Mutating a minibinder against an isochorismatase-family hydrolase

The target is an isochorismatase-family hydrolase from the Bacteroidota/Chlorobiota group, or possibly one domain of it.

Target sequence: MITPKETLLLVIDIQEKLAPAVFQSDRVIKNTGKLIRACKLLGVPVVHTEQYPKGLGRTVDELGVLIGDDLPFEKLSFSCCGNEEFMKRLRVLGCNDILVVGMETHVCVYQTCVELLEFGYNVHLVTDGVSSRTEENRALGIRCIERAGAVPTSTEMAMFELLRVAEGDTFKAISKIVKED

Starting binder: MSSSSSDESRNPKLYREVNKLRREFLREIDKTHPEVYPLVREVSTLEEYERYLKENGIDEEPELVPLLAEFLELIDEGKLEELLEKLKEVKER

All structures and binding effects described here are computed, not measured.

1. The first trial mutates binder tyrosine 15 to leucine and arginine 16 to leucine, both in helix 2. Tyr15 lies against target Met87, Arg91, Phe119 and Tyr121, hydrogen-bonding to the last, while Arg16 bonds to the target's Glu118 backbone. The variant is expected to be a much weaker binder, so the starting design remains the incumbent. No reliable bound arrangement emerges, but leucines presumably cannot replace the aromatic surface or the hydrogen bonds.

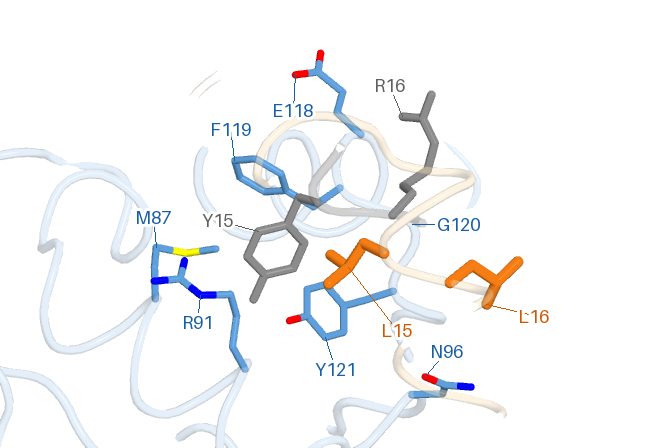
Tyrosine 15 to leucine and arginine 16 to leucine, old side chains gray and new orange, with target residues including Glu118, Phe119 and Tyr121 in blue. These views use one predicted model apiece and draw its polar contacts as dashes; the text goes by what most predictions agree on, which may be fewer bonds.

2. The binder next takes serine 6 to alanine, tyrosine 15 to tryptophan and arginine 22 to tyrosine. Ser6 has no stable partner, Tyr15 occupies the target's Phe119 patch, and Arg22 bonds to the backbone of target Arg91 and Val92. The predicted effect is positive, giving a new incumbent. Trp15 keeps the bond to target Tyr121, and Tyr22 keeps the one to Val92 while resting on Val92 and Gly94. Added aromatic surface may help, though no single mutation can be credited.

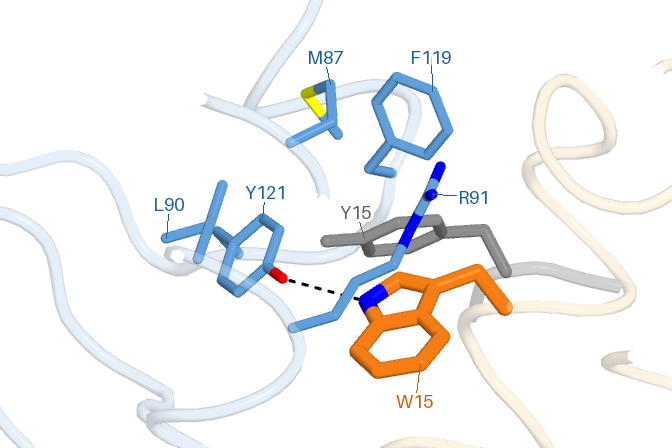
Tyrosine 15 to tryptophan, beside target Arg91, Phe119 and Tyr121.

3. This trial combines asparagine 11 to aspartate, tryptophan 15 to tyrosine, glutamate 42 to lysine and serine 44 to lysine. Binder Asn11 grazes target Phe119, which Trp15 covers; Glu42 brushes target Arg89, and Ser44 leans on it. By the model, the variant is less likely to bind and is dropped. Tyr15 still fills its patch, but Tyr22 loses its bond to target Val92. The smaller ring or the lysines near positively charged Arg89 could be responsible.

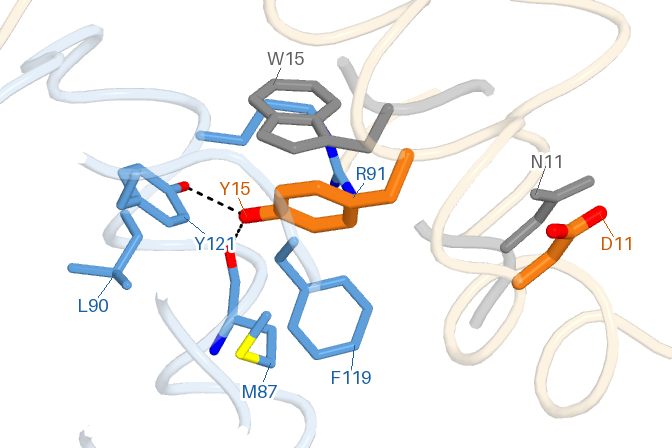
Tryptophan 15 to tyrosine and asparagine 11 to aspartate, with target Met87, Phe119 and Tyr121.

4. In binder helix 1, serine 9 to leucine replaces a residue whose backbone bonds to target Arg91. The mutation is predicted to be helpful and is kept. Leu9 settles against target Glu84 and Lys88, and binder Trp15 now also reaches target Met87 and Leu90. Extra nonpolar contact, including with the carbon stems of charged side chains, probably outweighs the lost salt bridge between binder Asp76 and target Lys88.

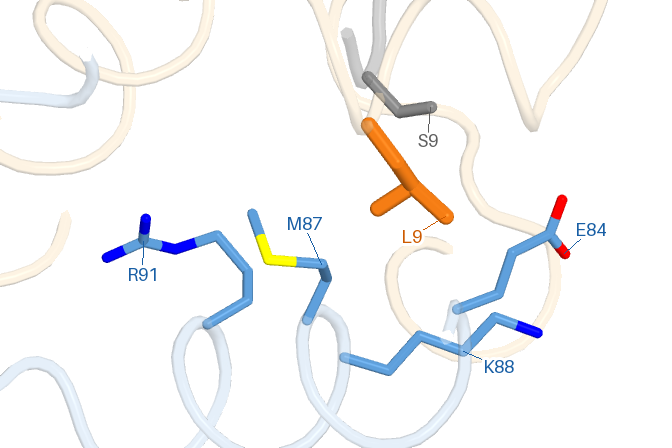
Serine 9 to leucine, among target Glu84, Met87, Lys88 and Arg91.

5. Alanine 6 to asparagine alters a helix 1 position that only skims target Glu84. This is predicted to be harmless but no real gain, and the incumbent stands. Asn6 makes the same glancing contact, suggesting that an amide here finds little to engage.

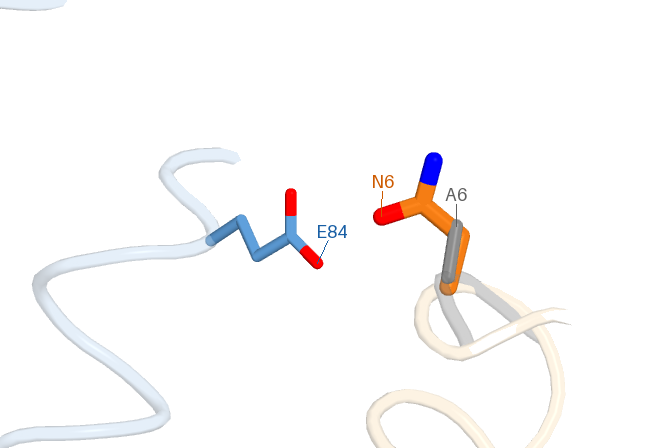
Alanine 6 to asparagine, near target Glu84.

6. Serine 44 to glutamine comes with proline 66 to alanine. Ser44, in a binder loop, now just reaches target Arg89; Pro66, in helix 5, makes no lasting contact. The result is expected to be a stronger binder and becomes the incumbent. Gln44 lies along Arg89 and hydrogen-bonds to it. Its longer reach is a plausible cause, but removing a proline could also steady helix 5.

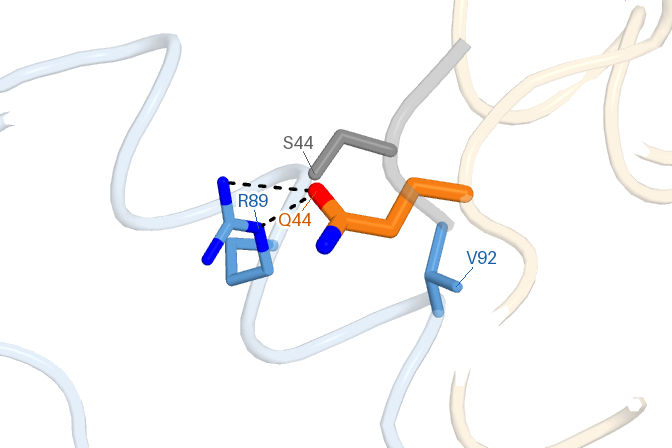
Serine 44 to glutamine, with target Arg89 and Val92.

7. The mutations here are tyrosine 37 to phenylalanine and proline 62 to aspartate. Tyr37, in binder helix 3, rests on target Lys5, while loop residue Pro62 has no regular target partner. Their predicted effect is positive, and both carry forward. Phe37 still meets Lys5, so the hydroxyl looks dispensable, and the backbones of binder Arg41 and Val43 gain bonds to target Arg89. Either mutation might produce that adjustment.

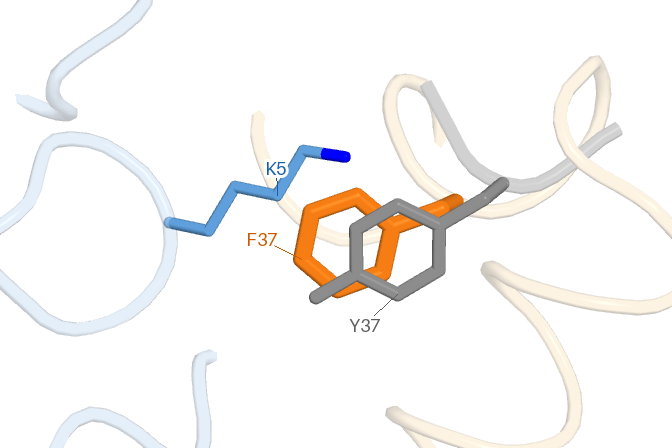
Tyrosine 37 to phenylalanine, beside target Lys5.

8. Valine 43 to threonine joins leucine 46 to phenylalanine, glutamate 50 to lysine and asparagine 56 to arginine. Binder Val43 bonds to target Arg89 through its backbone; the others, in helix 4, lack persistent target contacts. The model finds this variant more likely to bind, making it the incumbent. Thr43 keeps the bond, and the other three remain unengaged. Binder Arg10 and Arg41 gain packing against target Cys81 and Leu93 respectively, and Gln44 shifts to target Asp70. Contacts at the mutated positions do not explain the gain.

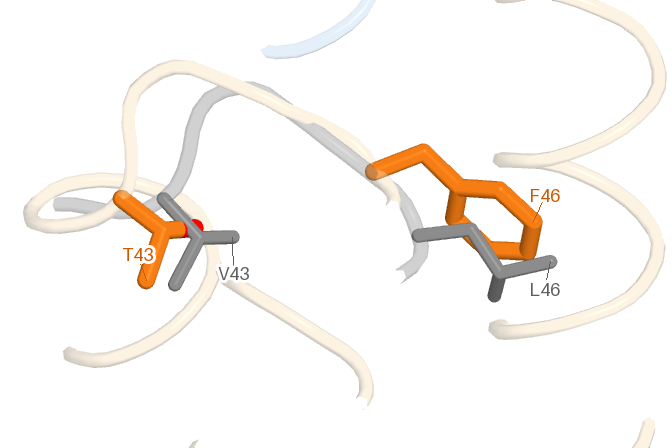
Valine 43 to threonine and leucine 46 to phenylalanine, with no target residue near enough to draw.

9. Next come serine 5 to tyrosine, asparagine 11 to valine, arginine 16 to tryptophan and glutamine 44 to arginine. Binder Ser5 bonds to target Glu84 and Arg16 to the Glu118 backbone; Asn11 brushes target Phe119, and Gln44 meets Asp70. The combination is predicted to be very harmful and is discarded. Arg44 forms a salt bridge with Asp70 but approaches the like charge of target Arg89. The bonds from positions 5 and 16 vanish, as does binder Arg10's hold on target Cys81, and these losses probably dominate.

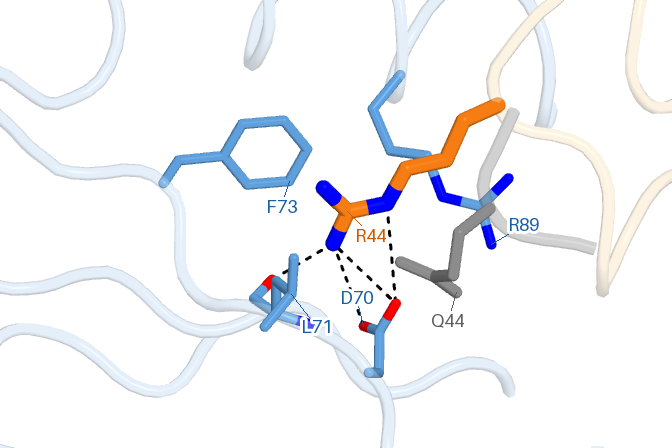
Glutamine 44 to arginine, with target Asp70, Leu71, Phe73 and Arg89.

10. Leucine 72 to lysine and leucine 80 to proline affect binder helices 5 and 6, where the leucines cover target Val92 and Arg91 respectively. The predicted effect is strongly negative, so both leucines stay. Lys72 hardly reaches Val92, and Pro80 loses steady contact. A charge suits a nonpolar partner poorly, and proline may distort its helix; either could account for the decline.

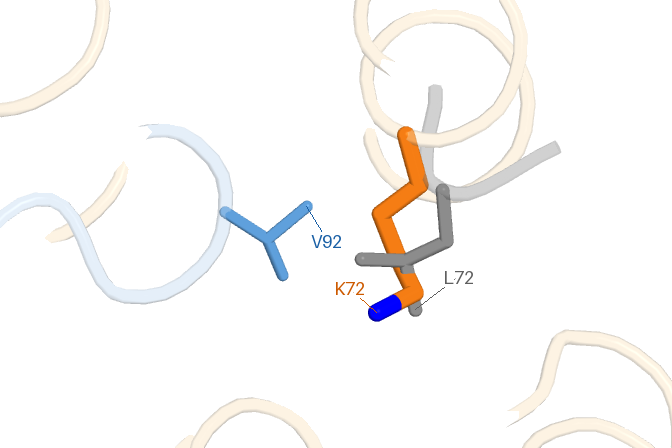
Leucine 72 to lysine, beside target Val92.

11. Tryptophan 15 to glutamate is paired with glutamine 44 to glycine. Binder Trp15 spans target Met87, Leu90, Arg91, Phe119 and Tyr121, while Gln44 touches target Asp70. A weaker binder is expected, and the incumbent holds. Glu15 forms a salt bridge with Arg91 and still meets Phe119, but gives up the rest of the patch, and Gly44 leaves Asp70. The ion pair apparently cannot repay the lost packing.

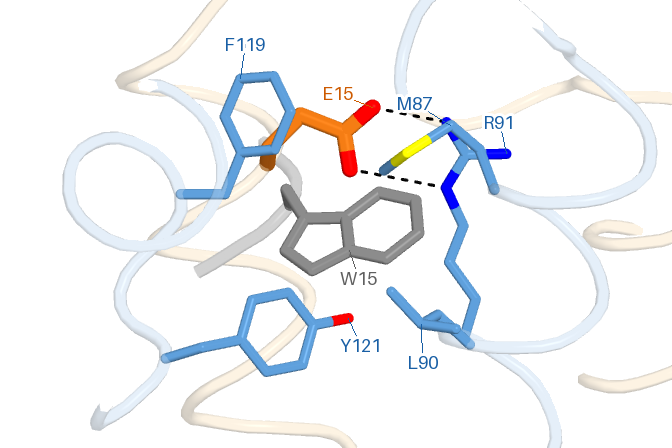
Tryptophan 15 to glutamate, facing target Met87, Leo90, Arg91, Phe119 and Tyr121.

12. This trial makes arginine 16 to lysine, arginine 23 to aspartate and arginine 41 to alanine. Binder Arg16 bonds to the target's Glu118 backbone, Arg23 pairs with target Glu6, and Arg41, in helix 3, bonds to the backbone of target Pro4, Lys5 and Gly43. The set is predicted to be harmful and is not kept. All those interactions disappear, and Asp23, although bonded to target Asn96, puts negative charge beside Glu6. Arginine's long reach and multiple hydrogen-bond donors probably matter at one or more of these sites.

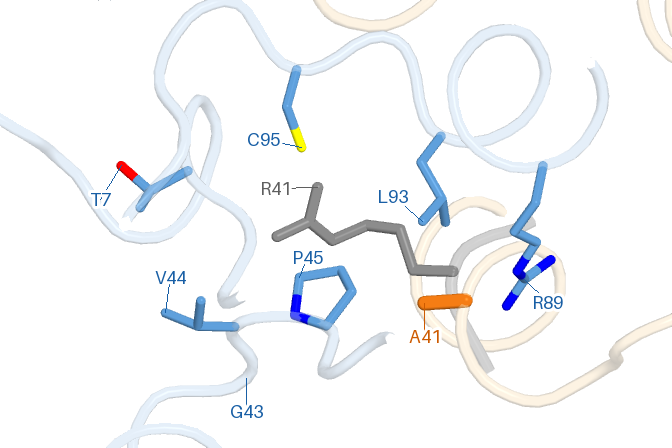
Arginine 41 to alanine, with target Gly43, Pro45, Arg89 and Leu93.

13. The binder now receives serine 5 to asparagine, valine 40 to glutamate, arginine 41 to tryptophan and threonine 43 to glutamate. Ser5 bonds to target Glu84, Val40 sits against target Val92, Arg41 grips the target backbone, and the main chain at 40, 41 and 43 holds target Arg89. By the model, this variant is far less likely to bind, and it is set aside. Of the new residues, only Trp41 retains even slight contact, with target Leu93. Added bulk and charge may together dislodge this segment.

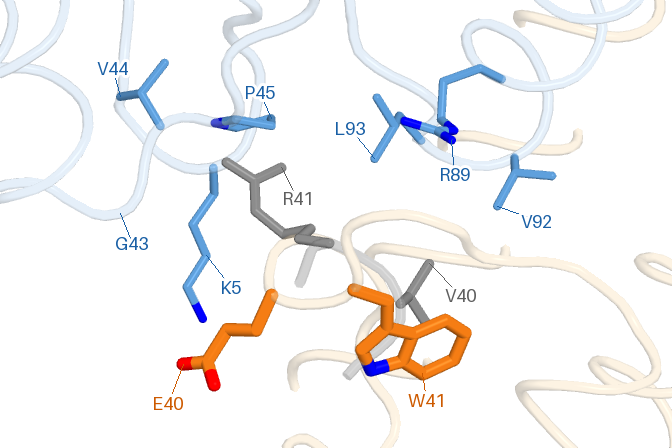
Arginine 41 to tryptophan and valine 40 to glutamate, near target Lys5, Arg89, Val92 and Leu93.

14. Tryptophan 15 to tyrosine is tried with glutamine 44 to tryptophan. Binder Trp15 fills the target's Phe119 patch, and Gln44 adjoins target Asp70. The prediction is a much weaker binder, leaving the incumbent in place. Trp44 spreads over target Asp70, Phe73 and Arg89, but Tyr15 misses target Leu90, and binder Leu9, Arg10 and Val18 each lose some packing. Loosening around position 15 may contribute, though the contacts do not fully explain so large a drop.

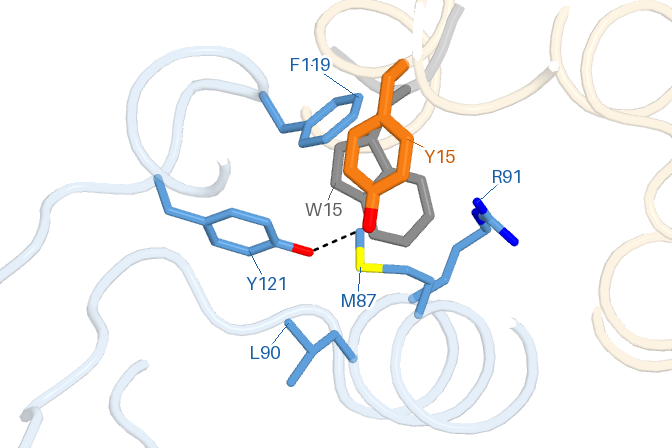
Tryptophan 15 to tyrosine, among target Met87, Leo90, Arg91, Phe119 and Tyr121.

15. Arginine 41 to phenylalanine accompanies isoleucine 75 to aspartate. Binder Arg41 bonds to the target backbone, and Ile75, in helix 5, nestles against target Lys88, Arg91 and Val92. The predicted effect is severely negative, and neither is kept. The model cannot place this binder reliably, so its contacts are unknown. Presumably phenylalanine cannot supply arginine's hydrogen bonds, nor aspartate the nonpolar surface of isoleucine.

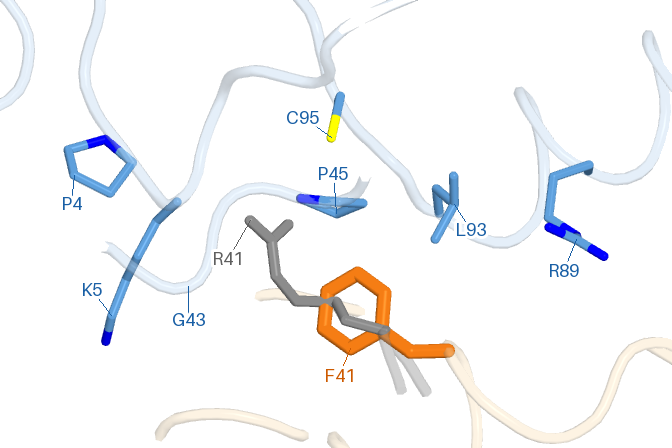
Arginine 41 to phenylalanine, with target Pro4, Lys5, Gly43 and Pro45.

The best design is the incumbent from trial 8, carrying the mutations of trials 2, 4, 6, 7 and 8. Its interface is confidently modelled, and it is expected to be a much stronger binder than the start.

Final binder: MSSSSADELRNPKLWREVNKLYREFLREIDKTHPEVFPLVRETQTFEEYKRYLKERGIDEEDELVALLAEFLELIDEGKLEELLEKLKEVKER

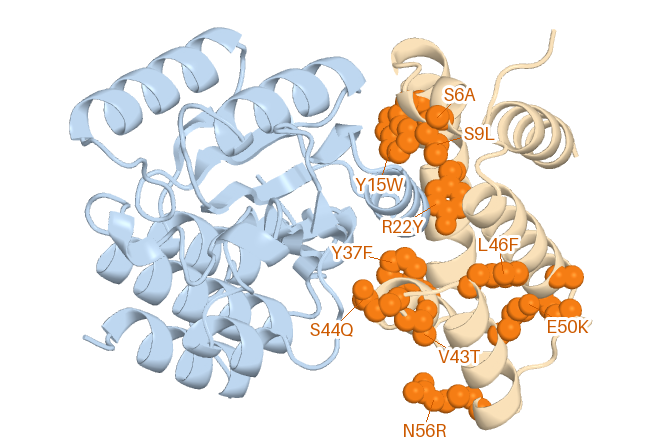
The final complex, with the target pale blue, the binder pale orange and side chains that differ from the start as orange spheres.

The predictions favor a binder that covers the target helix around Met87 to Val92, and neighboring Phe119 and Tyr121, with aromatic and aliphatic side chains: Trp15 at the center, supported by Leu9, Tyr22, Leu72, Ile75 and Leu80. Only Leu9's benefit is isolated by a single mutation. Around this core, they favor arginines at binder positions 10, 16 and 41 to bond with the target backbone, and at 23 and 27 to pair with target Glu6. Binder Asp30 and Phe37 meet target Lys5, the binder main chain around 40 to 43 holds target Arg89, and neutral glutamine suits position 44.

They disfavor combinations that shrink Trp15, replace Arg16 or Arg41, or put charge or proline into the binder's nonpolar contacts, and a new salt bridge does not rescue the variants that gain one.